User: The target is Immunity protein 7, from the Bacteroidota/Chlorobiota group.
Target sequence: MIEYHGWITLRFSDYDDGVKKQSEFLKAFKKYLTESHPIIDEKKSKFIDYNGLEAFIFSSQHNHKDQSVFYPIQILKWLAENGPGSYGTLYILDDEDHNDEIDNSNIFKLWVLKRGKVYETNDQNLSPYIPECEKEYDPKNPPIDYDFE
Starting binder sequence: HHGGEPTAEEKAEYKKEYLLELAETVLDSAKEFLEENKGKVPEADLAEIRELVAILEAAAEEFEKTGKAPEEFYAKAVKLHVFVVEVKEK

Predicted complex (target, then binder):
Amino acid sequence: MIEYHGWITLRFSDYDDGVKKQSEFLKAFKKYLTESHPIIDEKKSKFIDYNGLEAFIFSSQHNHKDQSVFYPIQILKWLAENGPGSYGTLYILDDEDHNDEIDNSNIFKLWVLKRGKVYETNDQNLSPYIPECEKEYDPKNPPIDYDFE
Amino acid sequence: HHGGEPTAEEKAEYKKEYLLELAETVLDSAKEFLEENKGKVPEADLAEIRELVAILEAAAEEFEKTGKAPEEFYAKAVKLHVFVVEVKEK
Repeated sequence: MIEYHGWITLRFSDYDDGVKKQSEFLKAFKKYLTESHPIIDEKKSKFIDYNGLEAFIFSSQHNHKDQSVFYPIQILKWLAENGPGSYGTLYILDDEDHNDEIDNSNIFKLWVLKRGKVYETNDQNLSPYIPECEKEYDPKNPPIDYDFE
Repeated sequence: HHGGEPTAEEKAEYKKEYLLELAETVLDSAKEFLEENKGKVPEADLAEIRELVAILEAAAEEFEKTGKAPEEFYAKAVKLHVFVVEVKEK
């Protein structure tokens, strides 16, 4: 199983190149999504408008990813090339992401888009499976490191 | 490396899963549009959407049965989706 959760502020450039350049970029991005990634529909994504900017949020789950290329990452790479002012993050969890050296099956991978670049890192804050959360509550030995009962 | 190096057969199965999900997504969107827009859109446009739906449905059924993508499967999905978007923008 693979899941992803992403958020991107859409900007043509780091500088104000005017309303026309930004509008042309947004049209190009929407055309790119329509023609290249129709799988990312209104049930998986939304455009929102805040602070005079448009953001793109997207989230879904699939049984398996297609090899080394995954369409949410392709979207980030397109934005890096075509709208280098764009920035945001994409969290990916793949429960089949392990080998003899590294087990990432319980780690969110964090993809970062900024300043025309895309790079991967690990999220150190969350793990989908927390063994302590799977235990029955014991009032004599409450969970540690949790902000709840 | 189990998770990092799928076999050629596993890669083909994953691509099939992706392509069938793509087709389902596009078909569901097109069918929802047809239902919501009866009498609001020219009948010629609705008829073209219904034809493109039938083409993609037949291709998806063949794909599922044979395990091999029919000719131009991705293009059929894109064609339906693009046409629905064009009709919405009229």
Every structure and binding outcome here is computed, not measured.

What happens to binding when the binder carries G4E and V78K?

Model: Binding probably deteriorates, so the starting design remains the incumbent. Position 4, in the binder's opening loop, loses its faint contact with target H98. In helix 3, V78 skims target E35 and P38, whereas K78 rests against E35 and hydrogen-bonds to its backbone. These contacts don't explain the decline.

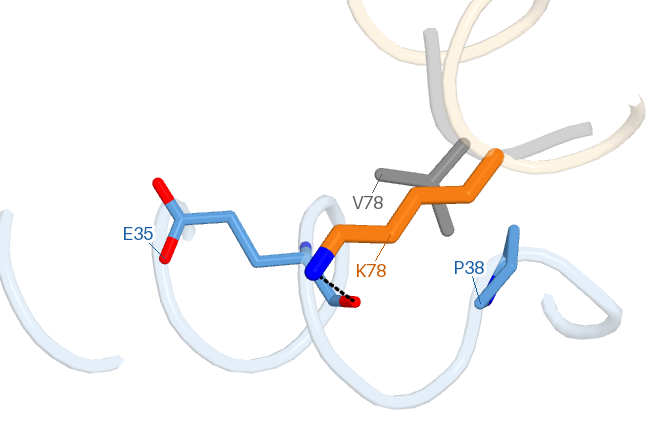
V78K near target E35 and P38, with the old side chain gray, the new one orange and target residues blue. Only one of the repeated predictions is pictured each time, with dashes for its possible hydrogen bonds; some don't hold up in repeat predictions, and the text doesn't count them.

User: Explain what E17K does to binding.

Model: It is predicted to impair binding severely. E17, in helix 1, only grazes target N63 and H64, yet the lysine design cannot be placed reliably. The charge reversal may be unwelcome near target K65.

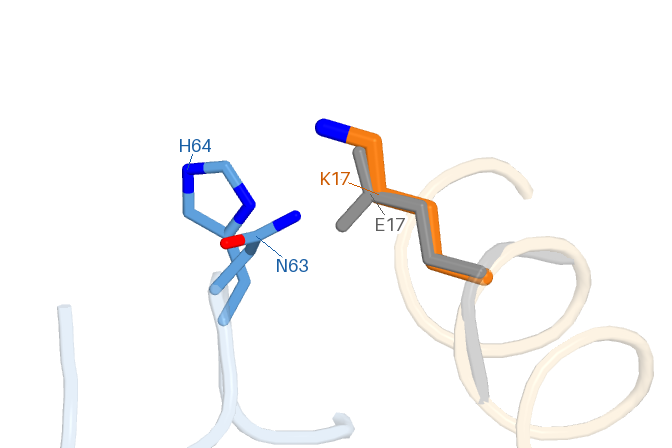
E17K overlaid on the earlier pose, beside target N63 and H64.

User: Predict the outcome of K11V with T25H on complex formation.

Model: Complex formation is predicted to be strongly disfavoured, with no dependable arrangement. In helix 1, K11 lies against target Q67, and T25 against I39 and D41. Valine may fall short or histidine may crowd its site.

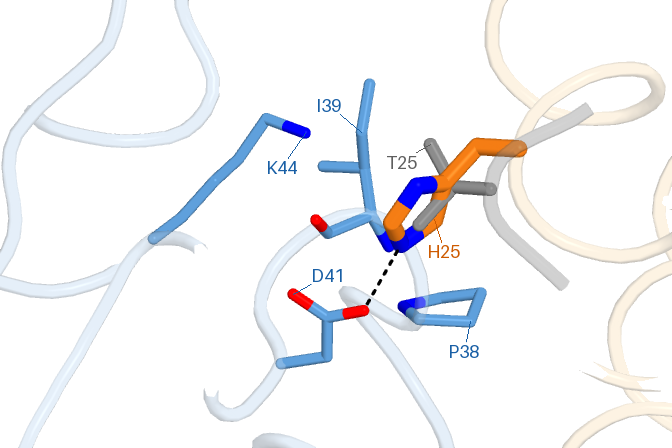
T25H among target P38, I39, D41 and K44.

User: What happens with G4E and Y74F?

Model: Binding probably improves, and this design becomes the incumbent. Position 4 trades a brush with target H98 for contact with N99. In helix 3, Y74 hydrogen-bonds to the backbone of target S36, while F74, lacking the hydroxyl, simply leans on that residue. The bond seems dispensable, though neither replacement can take sole credit.

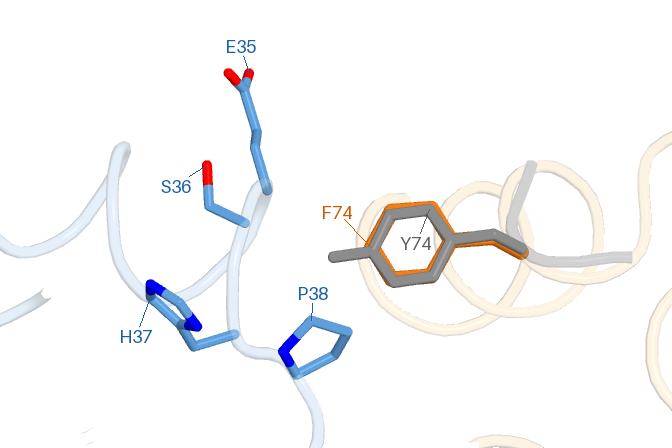
Y74F beside target E35, S36, H37 and P38.

User: Explain the effect of G3P.

Model: It is expected to impair binding. The binder loop's light touch shifts from target E96 and H98 to N99. Proline stiffens the backbone and lacks an amide hydrogen, so glycine may fit better here.

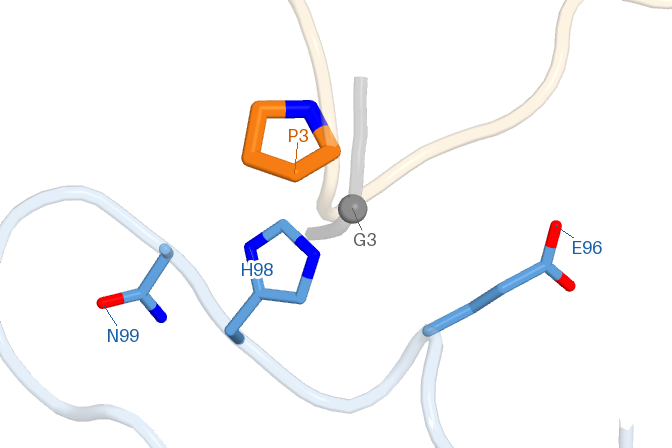
G3P near target E96, H98 and N99.

User: Predict how E17D with K88D affects the complex.

Model: It is predicted to be heavily disfavoured, and its geometry is uncertain. In the incumbent, E17 skims target H64, and K88, in helix 3, skims target E42. Aspartate shortens the reach at 17, and at 88 might repel E42.

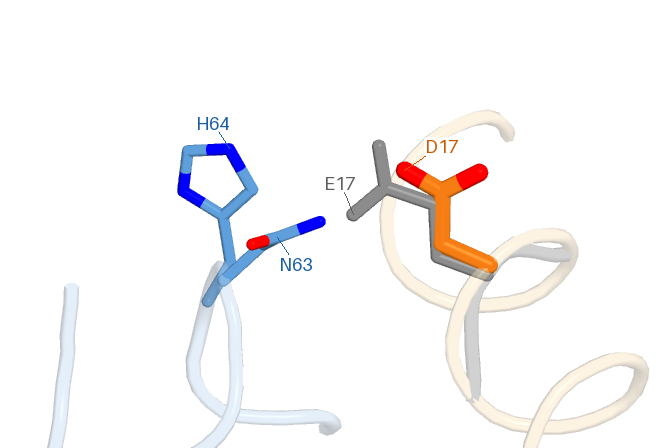
E17D overlaid on the earlier pose, beside target N63 and H64.

User: What happens with E4D and T25W?

Model: Binding probably deteriorates sharply, with no credible placement. The shorter D4 may miss target N99, which E4 reaches, and tryptophan may be too bulky for threonine's spot against target I39 and D41.

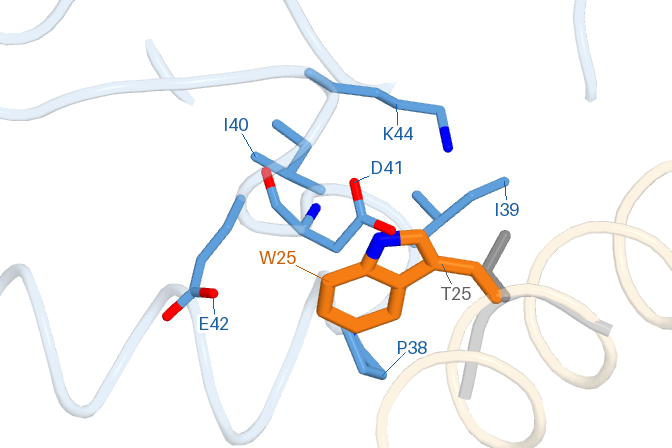
T25W overlaid on the earlier pose, near target P38, I39, D41 and K44.

User: Explain what G3Y and V26K do.

Model: They impair predicted binding. G3 brushes target E96 and H98, and Y3 only H98. In helix 1, V26 hardly reaches target P38, while K26 rests on it, hydrogen-bonds to its backbone and forms a salt bridge with D41. Binder F74 also gains P38, but T25 loses I39 and D41, which may outweigh these gains.

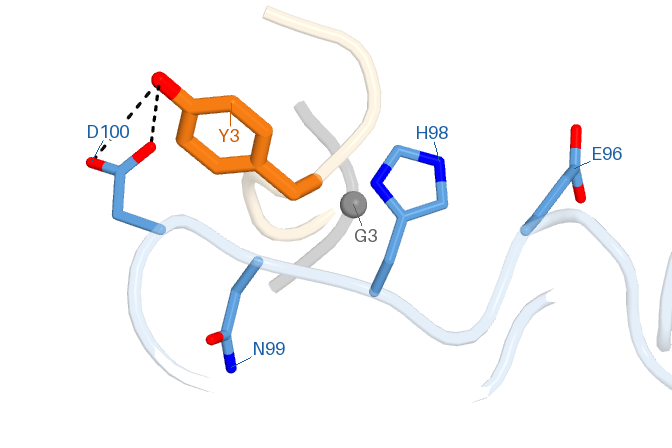
G3Y near target E96, H98, N99 and D100.

User: Predict the outcome of E21D with H81F.

Model: Complex formation is predicted to be much less favourable, leaving the binder's position unresolved. E21, in helix 1, contacts target I39 and H62 and hydrogen-bonds to H62, a reach aspartate may lack. H81, in helix 3, sits against target T34 and P38, where phenylalanine would be larger and nonpolar. Either could be responsible.

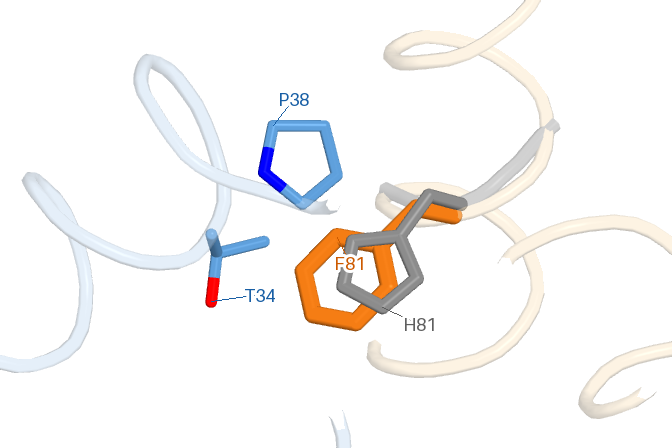
H81F overlaid on the earlier pose, beside target T34 and P38.

User: What happens with E21Q and E32Q?

Model: Binding probably deteriorates greatly, and no trustworthy complex emerges. Both replacements keep the length but remove a negative charge from helix 1. That charge may matter for E21's bond to target H62, or for E32's slight contact with target K43.

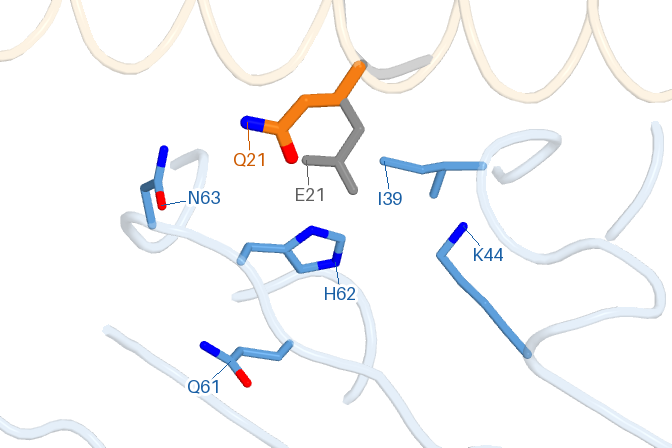
E21Q overlaid on the earlier pose, near target I39, K44, Q61, H62 and N63.

User: Explain the effect of Y14K.

Model: It is predicted to impair binding badly, leaving no settled arrangement. Y14, in helix 1, lies against target H64. A flexible, charged lysine is probably a poor substitute for that ring, especially near target K65.

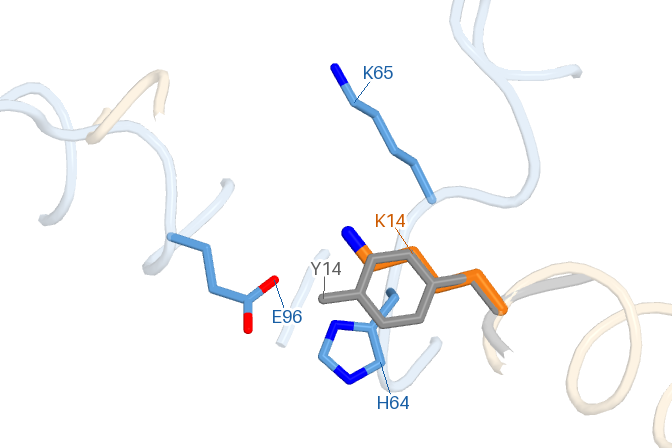
Y14K overlaid on the earlier pose, near target H64, K65 and E96.

User: Predict what T25I does to the complex.

Model: The complex is predicted to be strongly disfavoured, and cannot be modelled with confidence. Isoleucine is branched like threonine, but larger and without a hydroxyl. The site against target I39 and D41 seems to need threonine's particular size and partial polarity.

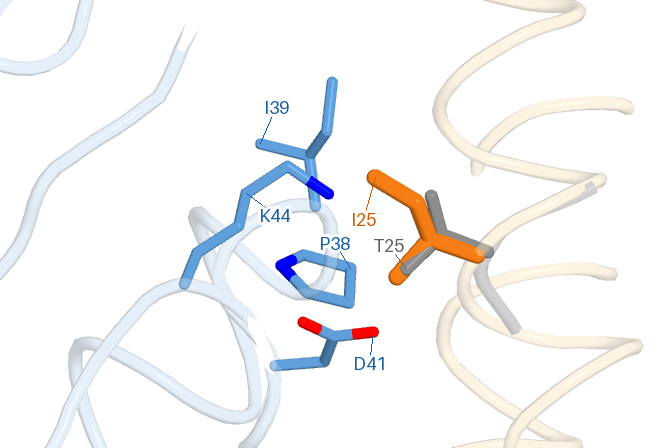
T25I overlaid on the earlier pose, among target P38, I39, D41 and K44.

User: What happens with Y14T and T25D?

Model: Binding probably deteriorates markedly. T14 keeps the contact with target H64. D25 gives up threonine's fit against target I39 and D41 for a salt bridge with K44, bringing its charge close to the like-charged D41. Binder K15 gains target V69, and Y18 gains H62 and a hydrogen bond to H64's backbone, but E21 no longer nestles against I39 and H62. Repulsion and this rearrangement may both contribute.

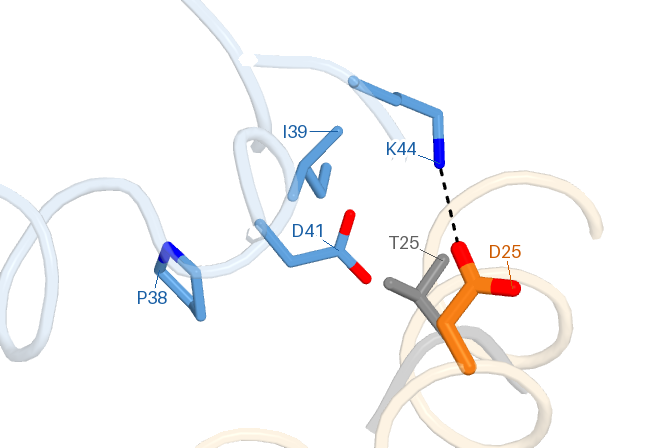
T25D among target P38, I39, D41 and K44.

User: Explain what E21L and V85N do.

Model: They are expected to impair binding severely, with no reliable fit. Leucine cannot make E21's hydrogen bond to target H62, and asparagine puts a polar group where V85, in helix 3, meets target T34. Their effects cannot be separated.

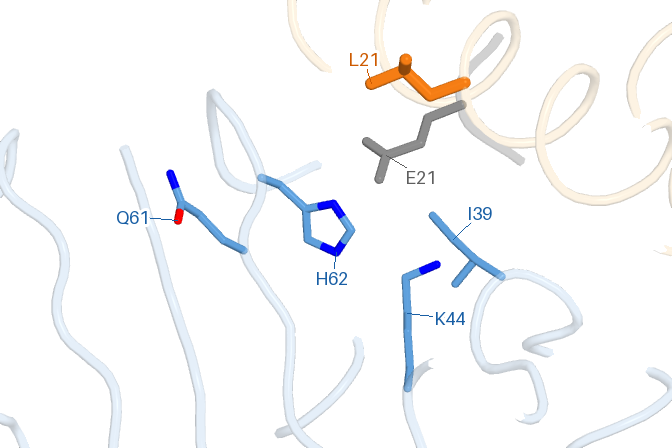
E21L overlaid on the earlier pose, near target I39, K44, Q61 and H62.

User: Predict the outcome of P70A with V78K.

Model: Complex formation is predicted to be favoured, making this the incumbent. Position 70, in helix 3, has no stable target contact either way. V78 touches target E35 and P38, and K78 keeps only E35, while binder Y18 gains target Y71 and F74 gains P38. Alanine may let the helix settle differently. V78K also appeared in a design that fared worse, so its value may depend on context.

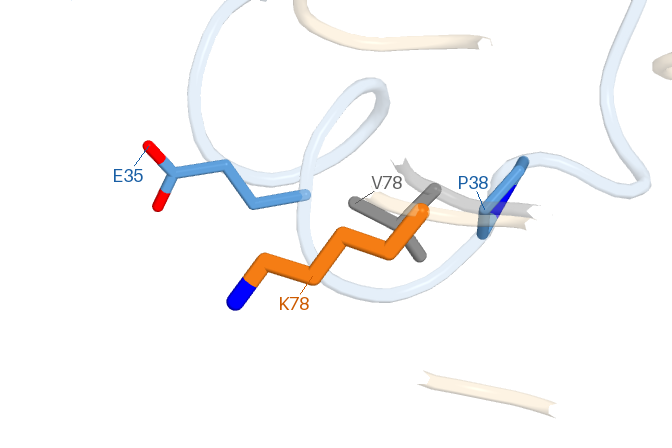
V78K beside target E35 and P38.

User: What happens with E17R and K88L?

Model: Binding probably deteriorates steeply, and the placement becomes doubtful. Arginine, like lysine earlier, reverses the charge beside target N63 and H64. Leucine removes a positive charge that lightly meets target E42. Both could hurt.

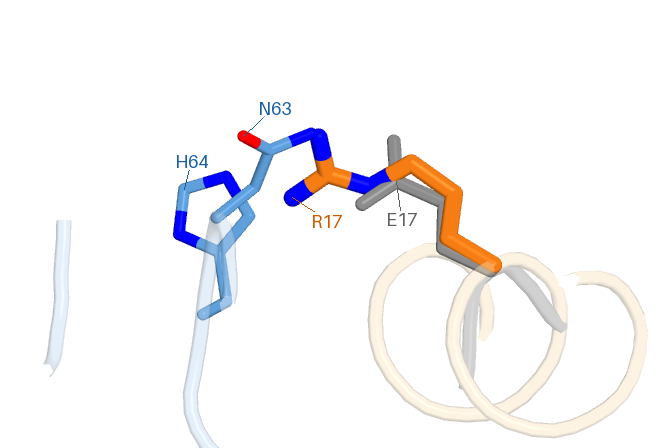
E17R overlaid on the earlier pose, beside target N63 and H64.

User: Explain the effect of E17N with L22I.

Model: They impair predicted binding. N17 loses glutamate's faint contacts with target N63 and H64. In helix 1, I22 still lies against target P38 and I39, as leucine does. The loss of reach or charge at 17 may matter, though isoleucine's shape could too.

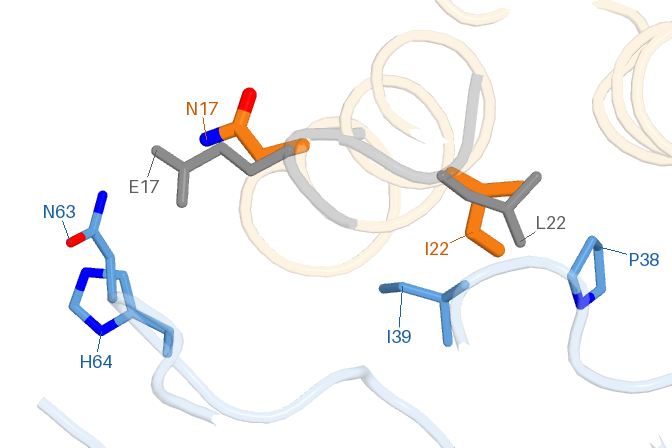
L22I and E17N near target P38, I39, N63 and H64.

User: Predict what E4Y does to the complex.

Model: The complex is predicted to be favoured, and this design becomes the incumbent. E4 only grazes target H98 and N99, whereas Y4 rests against E96 and makes a backbone hydrogen bond to D97. Binder H2 and G3 also gain hydrogen bonds to D97. A neutral ring probably suits this acidic patch better, helping the loop settle.

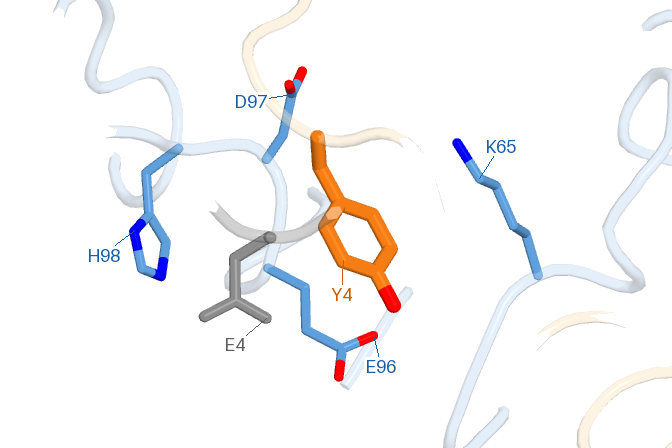
E4Y near target K65, E96, D97 and H98.

User: What happens with L22W?

Model: Binding probably deteriorates drastically, with no convincing complex. L22 sits against the nonpolar target P38 and I39, where tryptophan is likely too large.

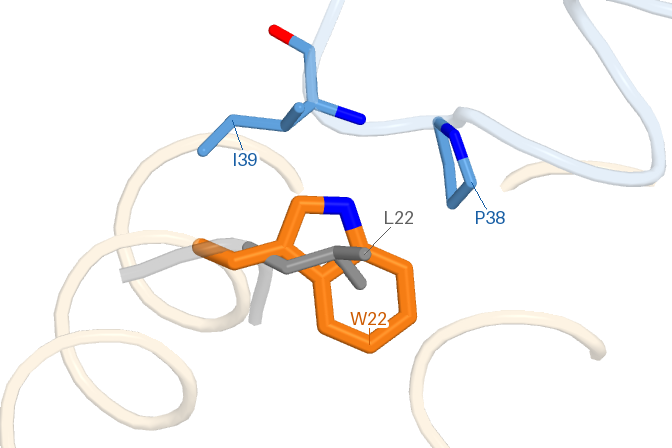
L22W overlaid on the earlier pose, beside target P38 and I39.

User: Which design is best overall?

Model: The one carrying G4Y, P70A, Y74F and V78K relative to the start. It is predicted to bind far better, with a confidently modelled interface.
Its sequence is: HHGYEPTAEEKAEYKKEYLLELAETVLDSAKEFLEENKGKVPEADLAEIRELVAILEAAAEEFEKTGKAAEEFFAKAKKLHVFVVEVKEK

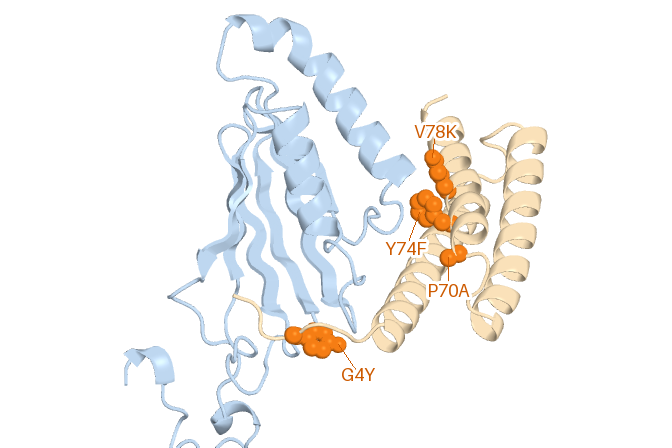
The final complex, with the target pale blue, the binder pale orange and changed side chains as orange spheres.

User: What does this target want from a binder?

Model: The predictions favor close cover of target P38 and I39, with aromatic Y18, medium-sized nonpolar L22 and V26, and small, partly polar T25 from the binder. Alongside, binder F74, K78, H81 and V85 line the target stretch from T34 to P38.

Near target H62 to H64, they favor tyrosine at binder position 14 and glutamates at 17 and 21, which in the final model hydrogen-bond to N63 and H62. Binder K88 pairs with target E42. The opening loop does best with glycine at 3 and tyrosine at 4 beside target E96 and D97, while binder H1 and H2 reach target K109.

They argue against positive charge at binder positions 14 and 17, proline at 3, tryptophan at 22 and departing from threonine at 25. Changing E21 or K88 also looks risky, though both were only altered alongside other replacements. Added salt bridges bring no predicted gain in the designs that lose contacts with target I39.